Scientist: The site on this BLUF domain-containing protein from Sphingomonas mixes nonpolar side chains, charged groups and exposed backbone. How does a nanobody cover the greasy parts without stranding polar groups away from water? Both chains are numbered sequentially, without antibody numbering.

The target is: MHQIIYISTARPGITQADVDAVLTSSRANNARDGITGLLISDGTRFLQALEGQRKLVETAYDRIRRDARHRAAVILSSKDISDRQFGSWDMAFGGFGKIRDGGALRDVVDRLVAEVRDPNTRALFSGFTRIARKTAA

The starting nanobody is: QVQLQESGGGLVQAGGSLRLSCAASGITGIINDTAWYRQTPGKQRERIAIIWILGYTTYVDSVKGRFTISRDDAKNTMYLQMNSLIPEDTAVYYCNLYLVGPRRGGDFWGRGTQVTVSS

Structure prediction before any mutation:
């Protein structure tokens, strides 16, 4: 079984409706292909994990990376795994929108990854939500 | 076992209002999103409103401004307020949860409630 985790830049002007469309399509495709994972966004970036059969995960990533709703997709982790880290979920969504209120996205993401057994996988998601707050005065 | 029960459907005249409720029980894990769907005979079930875990909502164009989805997390209950109803809103309305967690997750559905809008 294979896992890919990637980060990308959302296109300017992306909306909640755009993210909703991505999630709806991902859940249908992932259910068909036996892919599990987690997608989160801070309004300017996406972070996503994909887990499943290697060829299907690689095909899904290739389709995702060409999607016009984001750009500059970079693989942060690509590895074989013995057990799914995100359970039997087709795709969970941790959040999207303006992250001016500090902890809301972080708290939801921490709840969603609490059951992830791989500390490196959990840290990528936890770290994503904590870095976005550095520029406040 | 996760169970969803819709209520509040019925017959209403055009221009009228209804409030649908969906009571959830047996929830294991985290509710990632909740939604209302509707289905007319011969057509596929359509999602008309969704509320995500952080509270953001989206609606299909045909119901924007007329329908409002909301939830009461303390009661595990979701609502759909339906105003300015038109005959085209006649359908069976289903509530839906998407659960995430270490156990069996994914979509869970209610049995549906009929809404009939007469002219």
């Amino acid at each position: 079984m294979h896992q890919i985790i990637y980060i990308s830049t959302a296109r300017p002007g992306i909306t909640q409706a755009d993210v909703d469309a991505v999630l709806t399509s991902s859940r249908a495709n992932n259910a068909r292909d036996g892919i599990t994972g987690l997608l989160i966004s801070d309004g300017t970036r996406f972070l996503q994990a994909l887990e499943g059969q290697r060829k299907l995960v690689e095909t899904a990533y290739d389709r995702i990376r060409r999607d016009a709703r984001h750009r500059a997709a970079v693989i942060l982790s690509s590895k074989d795994i013995s057990d799914r880290q995100f359970g039997s979920w087709d795709m969970a969504f941790g959040g999207f929108g303006k992250i001016r209120d500090g902890g809301a996205l972080r708290d939801v993401v921490d709840r969603l990854v609490a059951e992830v057994r791989d500390p490196n996988t959990r840290a990528l998601f936890s770290g994503f939500t904590r870095i976005a707050r550095k520029t406040a005065a | 076992q996760v169970q969803l029960q819709e209520s509040g459907g019925g017959l209403v005249q055009a221009g009228g209002s209804l409030r649908l409720s969906c009571a959830a029980s047996g929830i294991t894990g985290i509710i990632n999103d909740t939604a209302w769907y509707r289905q007319t005979p011969g057509k596929q079930r359509e999602r008309i409103a969704i509320i995500w875990i952080l509270g953001y909502t989206t609606y299909v164009d045909s119901v924007k401004g007329r329908f409002t989805i909301s939830r009461d997390d303390a009661k595990n209950t979701m609502y759909l307020q339906m105003n300015s109803l038109i005959p085209e809103d006649t359908a069976v309305y289903y509530c839906n949860l998407y659960l995430v967690g270490p156990r069996r997750g994914g979509d869970f559905w209610g049995r549906g409630t009929q809404v009939t809008v007469s002219s």

Colleague: We can compare each variant with the parent sequence, the best design so far. Every structure and binding effect here, however believable, is computed rather than measured.

Scientist: Does the I50G, L54V variant lose predicted affinity?

Colleague: Yes, a great deal. In the binder's CDR2, I50 only grazes target D20, while L54 rests against target G95, A104, L105 and V108. The variant has no reliable pose. Valine may fall short of that patch, or glycine may loosen the loop.

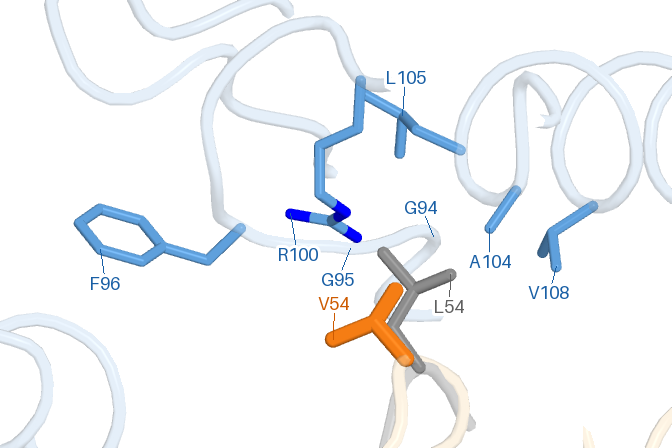
L54V near target A104, L105 and V108, with the old side chain gray, the new one orange and target residues blue. Only one of the repeated predictions is pictured each time, with dashes for its possible hydrogen bonds; the description keeps to bonds found in a majority of the models.

Scientist: Say we put V100D into the binder. Gain, loss, or no real change?

Colleague: A large predicted loss. V100 in CDR3 lies against target W89, A92 and L112, and aspartate leaves no credible pose. Burying a charge among those nonpolar groups is probably too costly.

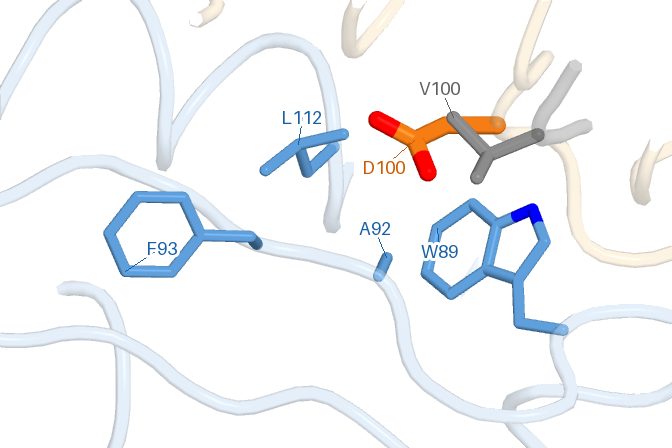
V100D beside target W89, A92 and L112.

Scientist: Classify I53M with L54Y as affinity-enhancing, affinity-reducing, or neutral.

Colleague: Strongly affinity-reducing, in the prediction. Both CDR2 residues originally touch target V108, and the new pair finds no dependable placement. A longer chain and a bulky ring may not fit there.

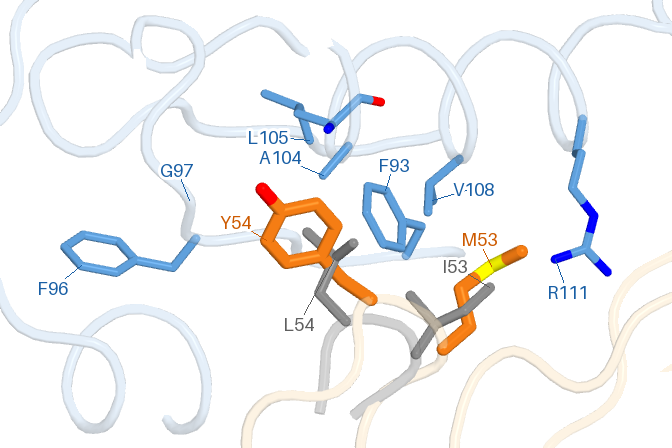
I53M and L54Y near target A104, L105 and V108.

Scientist: Is R103E worse at binding than the parent sequence?

Colleague: No, it is predicted to be equivalent. This CDR3 arginine brushes target S88, and glutamate hydrogen-bonds to it through the binder's backbone. Charge seems unimportant here, and we keep arginine.

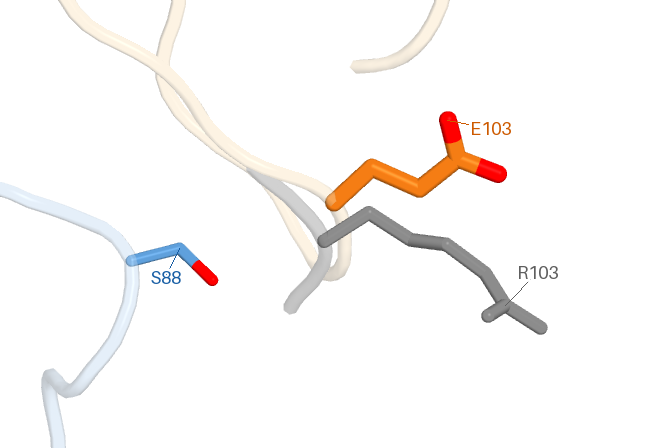
R103E beside target S88.

Scientist: Predict which way T58V shifts affinity.

Colleague: Upward; affinity likely rises. CDR2's T58 hydrogen-bonds to target D20, whereas the similarly shaped valine packs against it. Perhaps that bond barely repays stripping water from the hydroxyl. V58 joins the parent sequence.

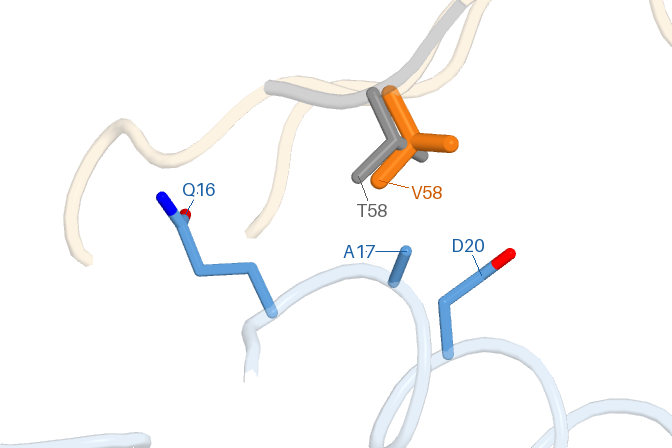
T58V beside target Q16, A17 and D20.

Scientist: Tell me whether I30Q with G106H leaves binding better or worse.

Colleague: Worse, as modelled. In CDR1, I30's packing on target R111 and L112 gives way to a hydrogen bond with R111. CDR3's H106 packs and hydrogen-bonds at target S88, which glycine only skims. The lost nonpolar contact may outweigh both additions.

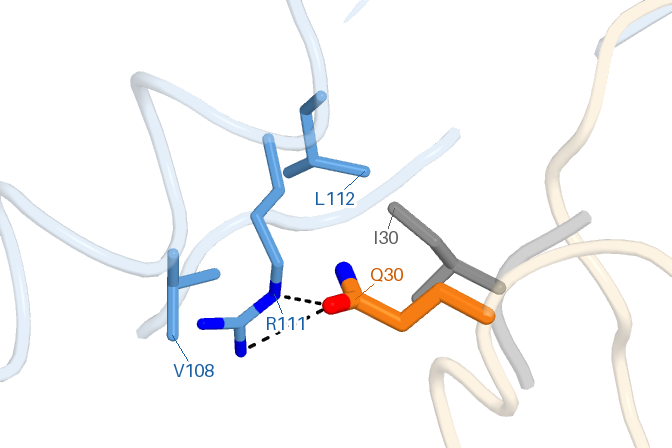
I30Q beside target R111 and L112.

Scientist: Does the N32E variant lose affinity?

Colleague: Yes, it is expected to. Glutamate keeps this CDR1 position's packing and backbone bond with target F93, adding contact with target A92 and a salt bridge to R27. Those contacts don't explain the loss, though a second acid beside binder D33 might be unfavorable.

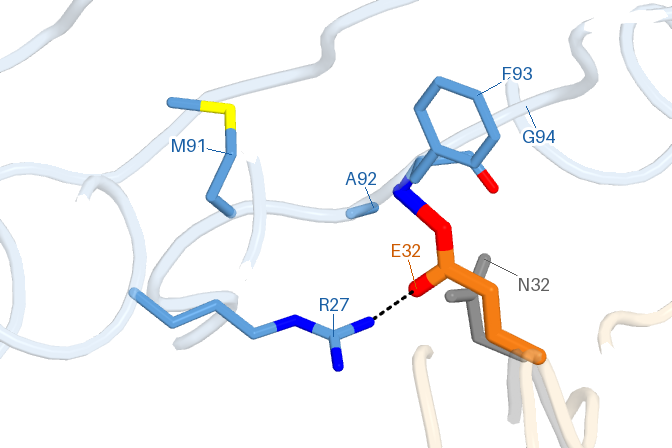
N32E near target R27, A92 and F93.

Scientist: Suppose we combine L54E, Y98V, G101E and G105R. Gain, loss, or no change?

Colleague: A heavy predicted loss, with no trustworthy pose. L54E puts charge against the target's nonpolar patch. In CDR3, Y98V removes a ring that touches target R27 and M91 and bonds to the D90 and M91 backbone, while two glycines become charged. Any could contribute.

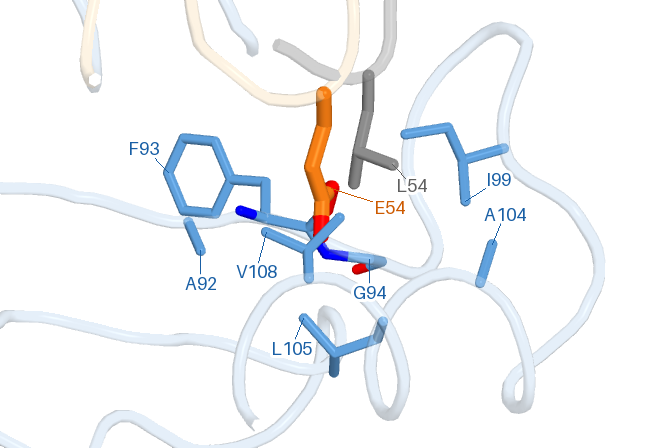
L54E near target A104, L105 and V108.

Scientist: How would you classify D33E with Y56Q?

Colleague: Neutral, by prediction, so neither is kept. CDR1's E33 preserves the salt bridge to target R27. CDR2's Q56 retains tyrosine's contacts with target Q16 and F96, but drops a hydrogen bond to target D101. The ring appears dispensable.

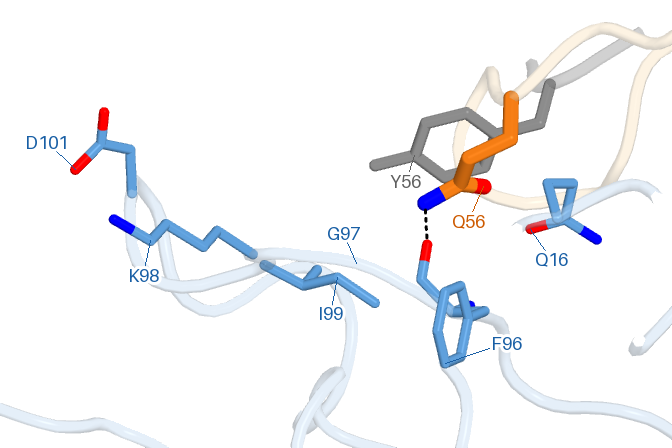
Y56Q near target Q16, F96 and D101.

Scientist: Is the W52Y, Y56G variant a worse binder than the parent sequence?

Colleague: No, it is predicted to be better. CDR2's W52 spreads over target Q16, V19, D20, L23 and F93. Tyrosine covers just D20 and L23 but hydrogen-bonds to D20. G56 gives up nearly all contact, while binder V58 gains target Q16 and A17. The loop may settle better, though neither substitution can take sole credit. Both carry forward.

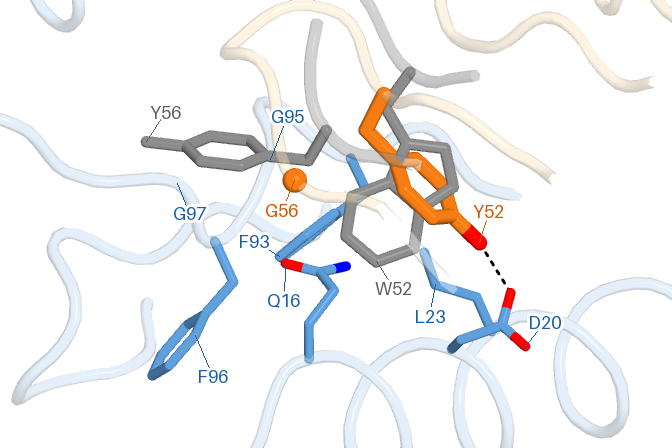
W52Y and Y56G near target Q16, D20, L23 and F96.

Scientist: Which direction does I50R move affinity?

Colleague: Neither; it is likely unchanged. Where isoleucine hardly reaches target D20, arginine forms a salt bridge and also hydrogen-bonds to target T24. It sits near the target's positive R27, however, which may cancel the benefit. I50 stays.

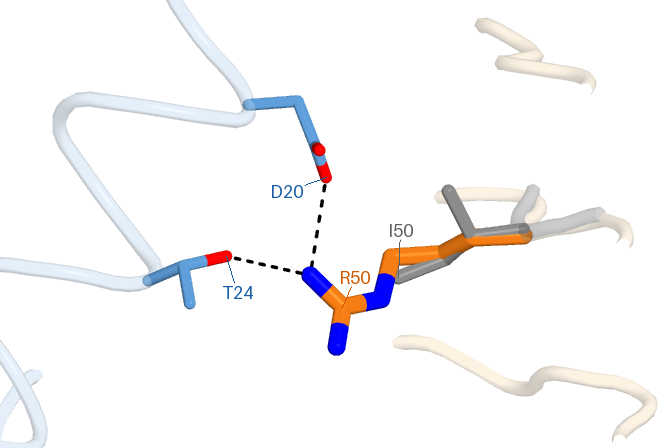
I50R beside target D20 and T24.

Scientist: Is binding better or worse with N32S, L54W, T57N and G101N?

Colleague: Far worse, as computed. S32 trades target F93 for a hydrogen bond to R27. W54 merely skims the surface where leucine nestles against target A104, L105 and V108. Binder positions 57 and 101 remain marginal, so the first two substitutions are the likelier causes.

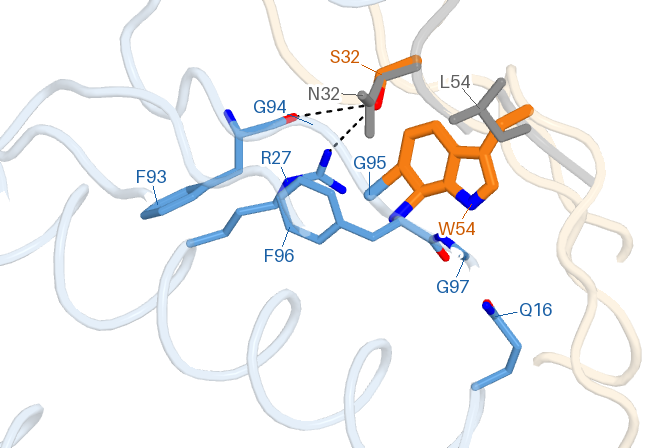
L54W and N32S near target R27, F93 and F96.

Scientist: Does I30S with D33N lose affinity?

Colleague: Yes, a loss is predicted. Serine makes no lasting contact where I30 covers target R111 and L112, and N33 reduces the salt bridge with target R27 to a hydrogen bond. As with glutamine, a polar residue at 30 seems a poor trade, though neither is tested alone.

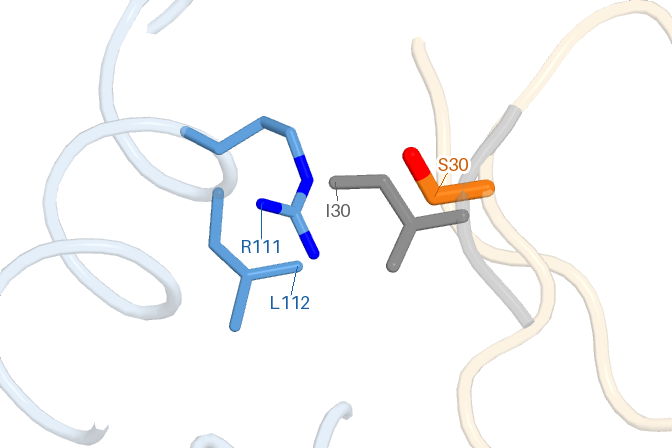
I30S near target R111 and L112.

Scientist: Say we introduce N32E, D33S, V58S and V100T. Gain, loss, or no change?

Colleague: A large expected loss, without a convincing pose. The binder gives up the acid pairing position 33 with target R27, and hydroxyls replace nonpolar groups facing target A17 and A92. The damage may be cumulative.

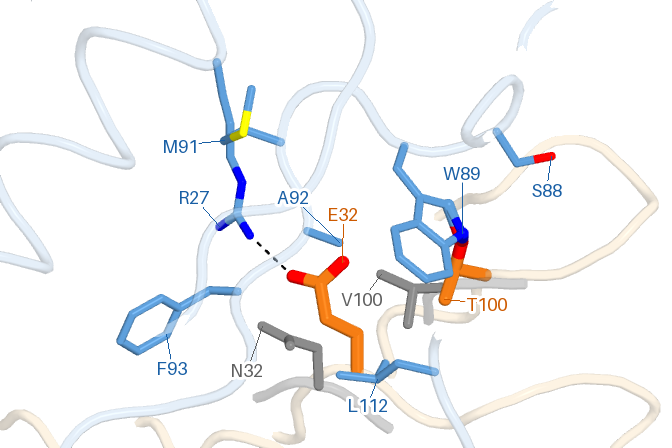
N32E and V100T near target R27, W89 and A92.

Scientist: Classify the N32L, G56R, V100W, G101V variant.

Colleague: Sharply affinity-reducing in the model, with the pose unresolved. Leucine cannot make N32's side-chain hydrogen bond to the backbone of target F93, and tryptophan may overfill V100's place by target W89 and A92. Both lightly contacting glycines also gain bulk, so the cause is uncertain.

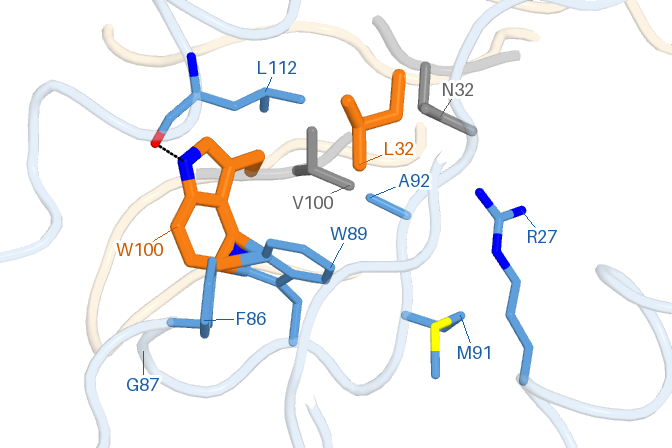
V100W and N32L near target R27, W89 and A92.

Scientist: Is the N32E, D33N, Y98R, G101L variant worse than the parent sequence?

Colleague: No, its predicted binding is better, and the pose shifts. E32 keeps the hold on target F93, while positions 33 and 98 leave target R27. R98 instead lies against target W89 and forms a salt bridge with D90. L101 reaches target F86, where glycine only grazes S88 and W89. These new contacts may compensate, and N33 may make E32 easier to accommodate. All four carry forward.

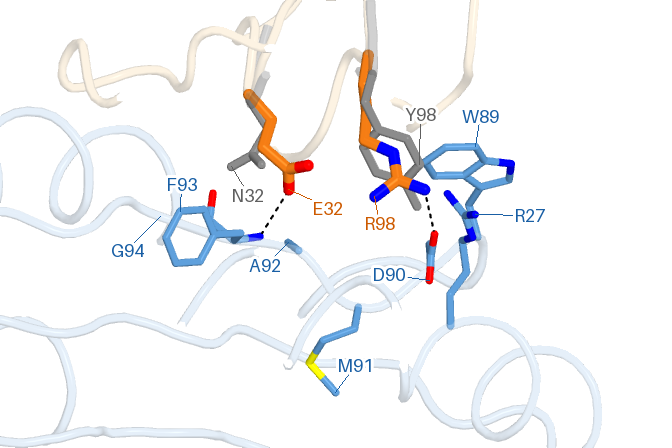
N32E and Y98R near target W89, D90 and F93.

Scientist: Predict the direction for L54S with V100I.

Colleague: Downward; affinity likely drops steeply. S54 abandons target G95, A104 and L105 for packing and a backbone hydrogen bond at F96. I100 adds target W89 and L112 to valine's contact with A92. Losing leucine is the more plausible cause, although isoleucine is not cleared.

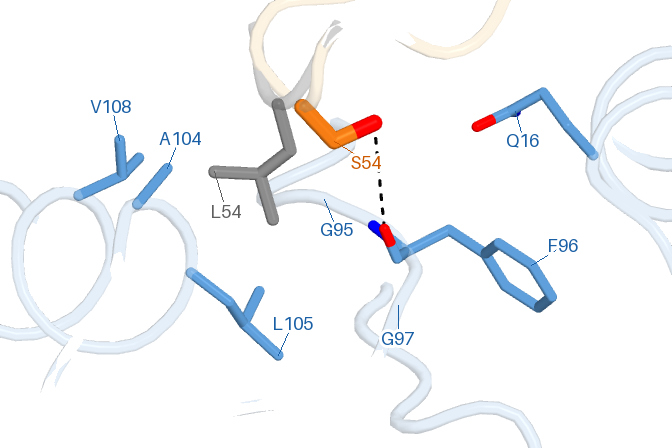
L54S near target F96, A104 and L105.

Scientist: Which design comes out best overall?

Colleague: The one carrying N32E, D33N, W52Y, Y56G, T58V, Y98R and G101L. It is predicted to bind far better than the start, with a confidently modelled interface.

Its sequence is: QVQLQESGGGLVQAGGSLRLSCAASGITGIIENTAWYRQTPGKQRERIAIIYILGGTVYVDSVKGRFTISRDDAKNTMYLQMNSLIPEDTAVYYCNLRLVLPRRGGDFWGRGTQVTVSS

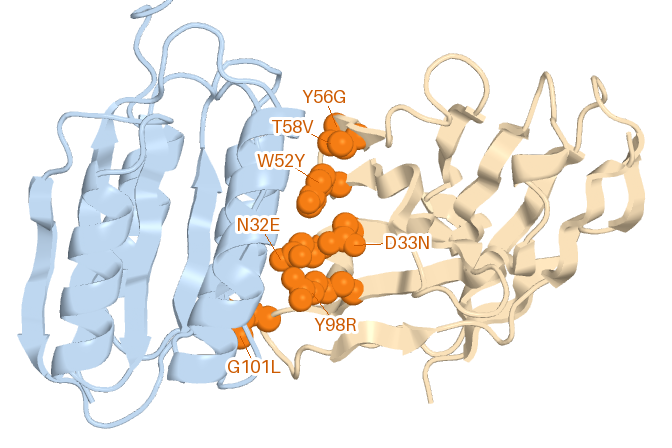
The final complex, with the target pale blue, the binder pale orange and side chains that differ from the start as orange spheres.

Scientist: So what does this target want from a binder?

Colleague: The predictions favor medium-sized aliphatic side chains: I30 on target R111 and L112, I53 on V108, L54 on A104 and L105, V58 on Q16 and A17, V100 on A92, and L101 on F86. Polar support comes from framework R47 and Y52 at target D20, R98 at target D90, and a hydrogen-bonding residue at 32 against the backbone of target F93.

They disfavor charge at binder position 100 and polar residues at 30. Every variant replacing L54 fares far worse, though each has other substitutions too. Avoid trading nonpolar packing for a hydrogen bond, or assuming that an extra salt bridge helps: its value seems to depend on the charges around it.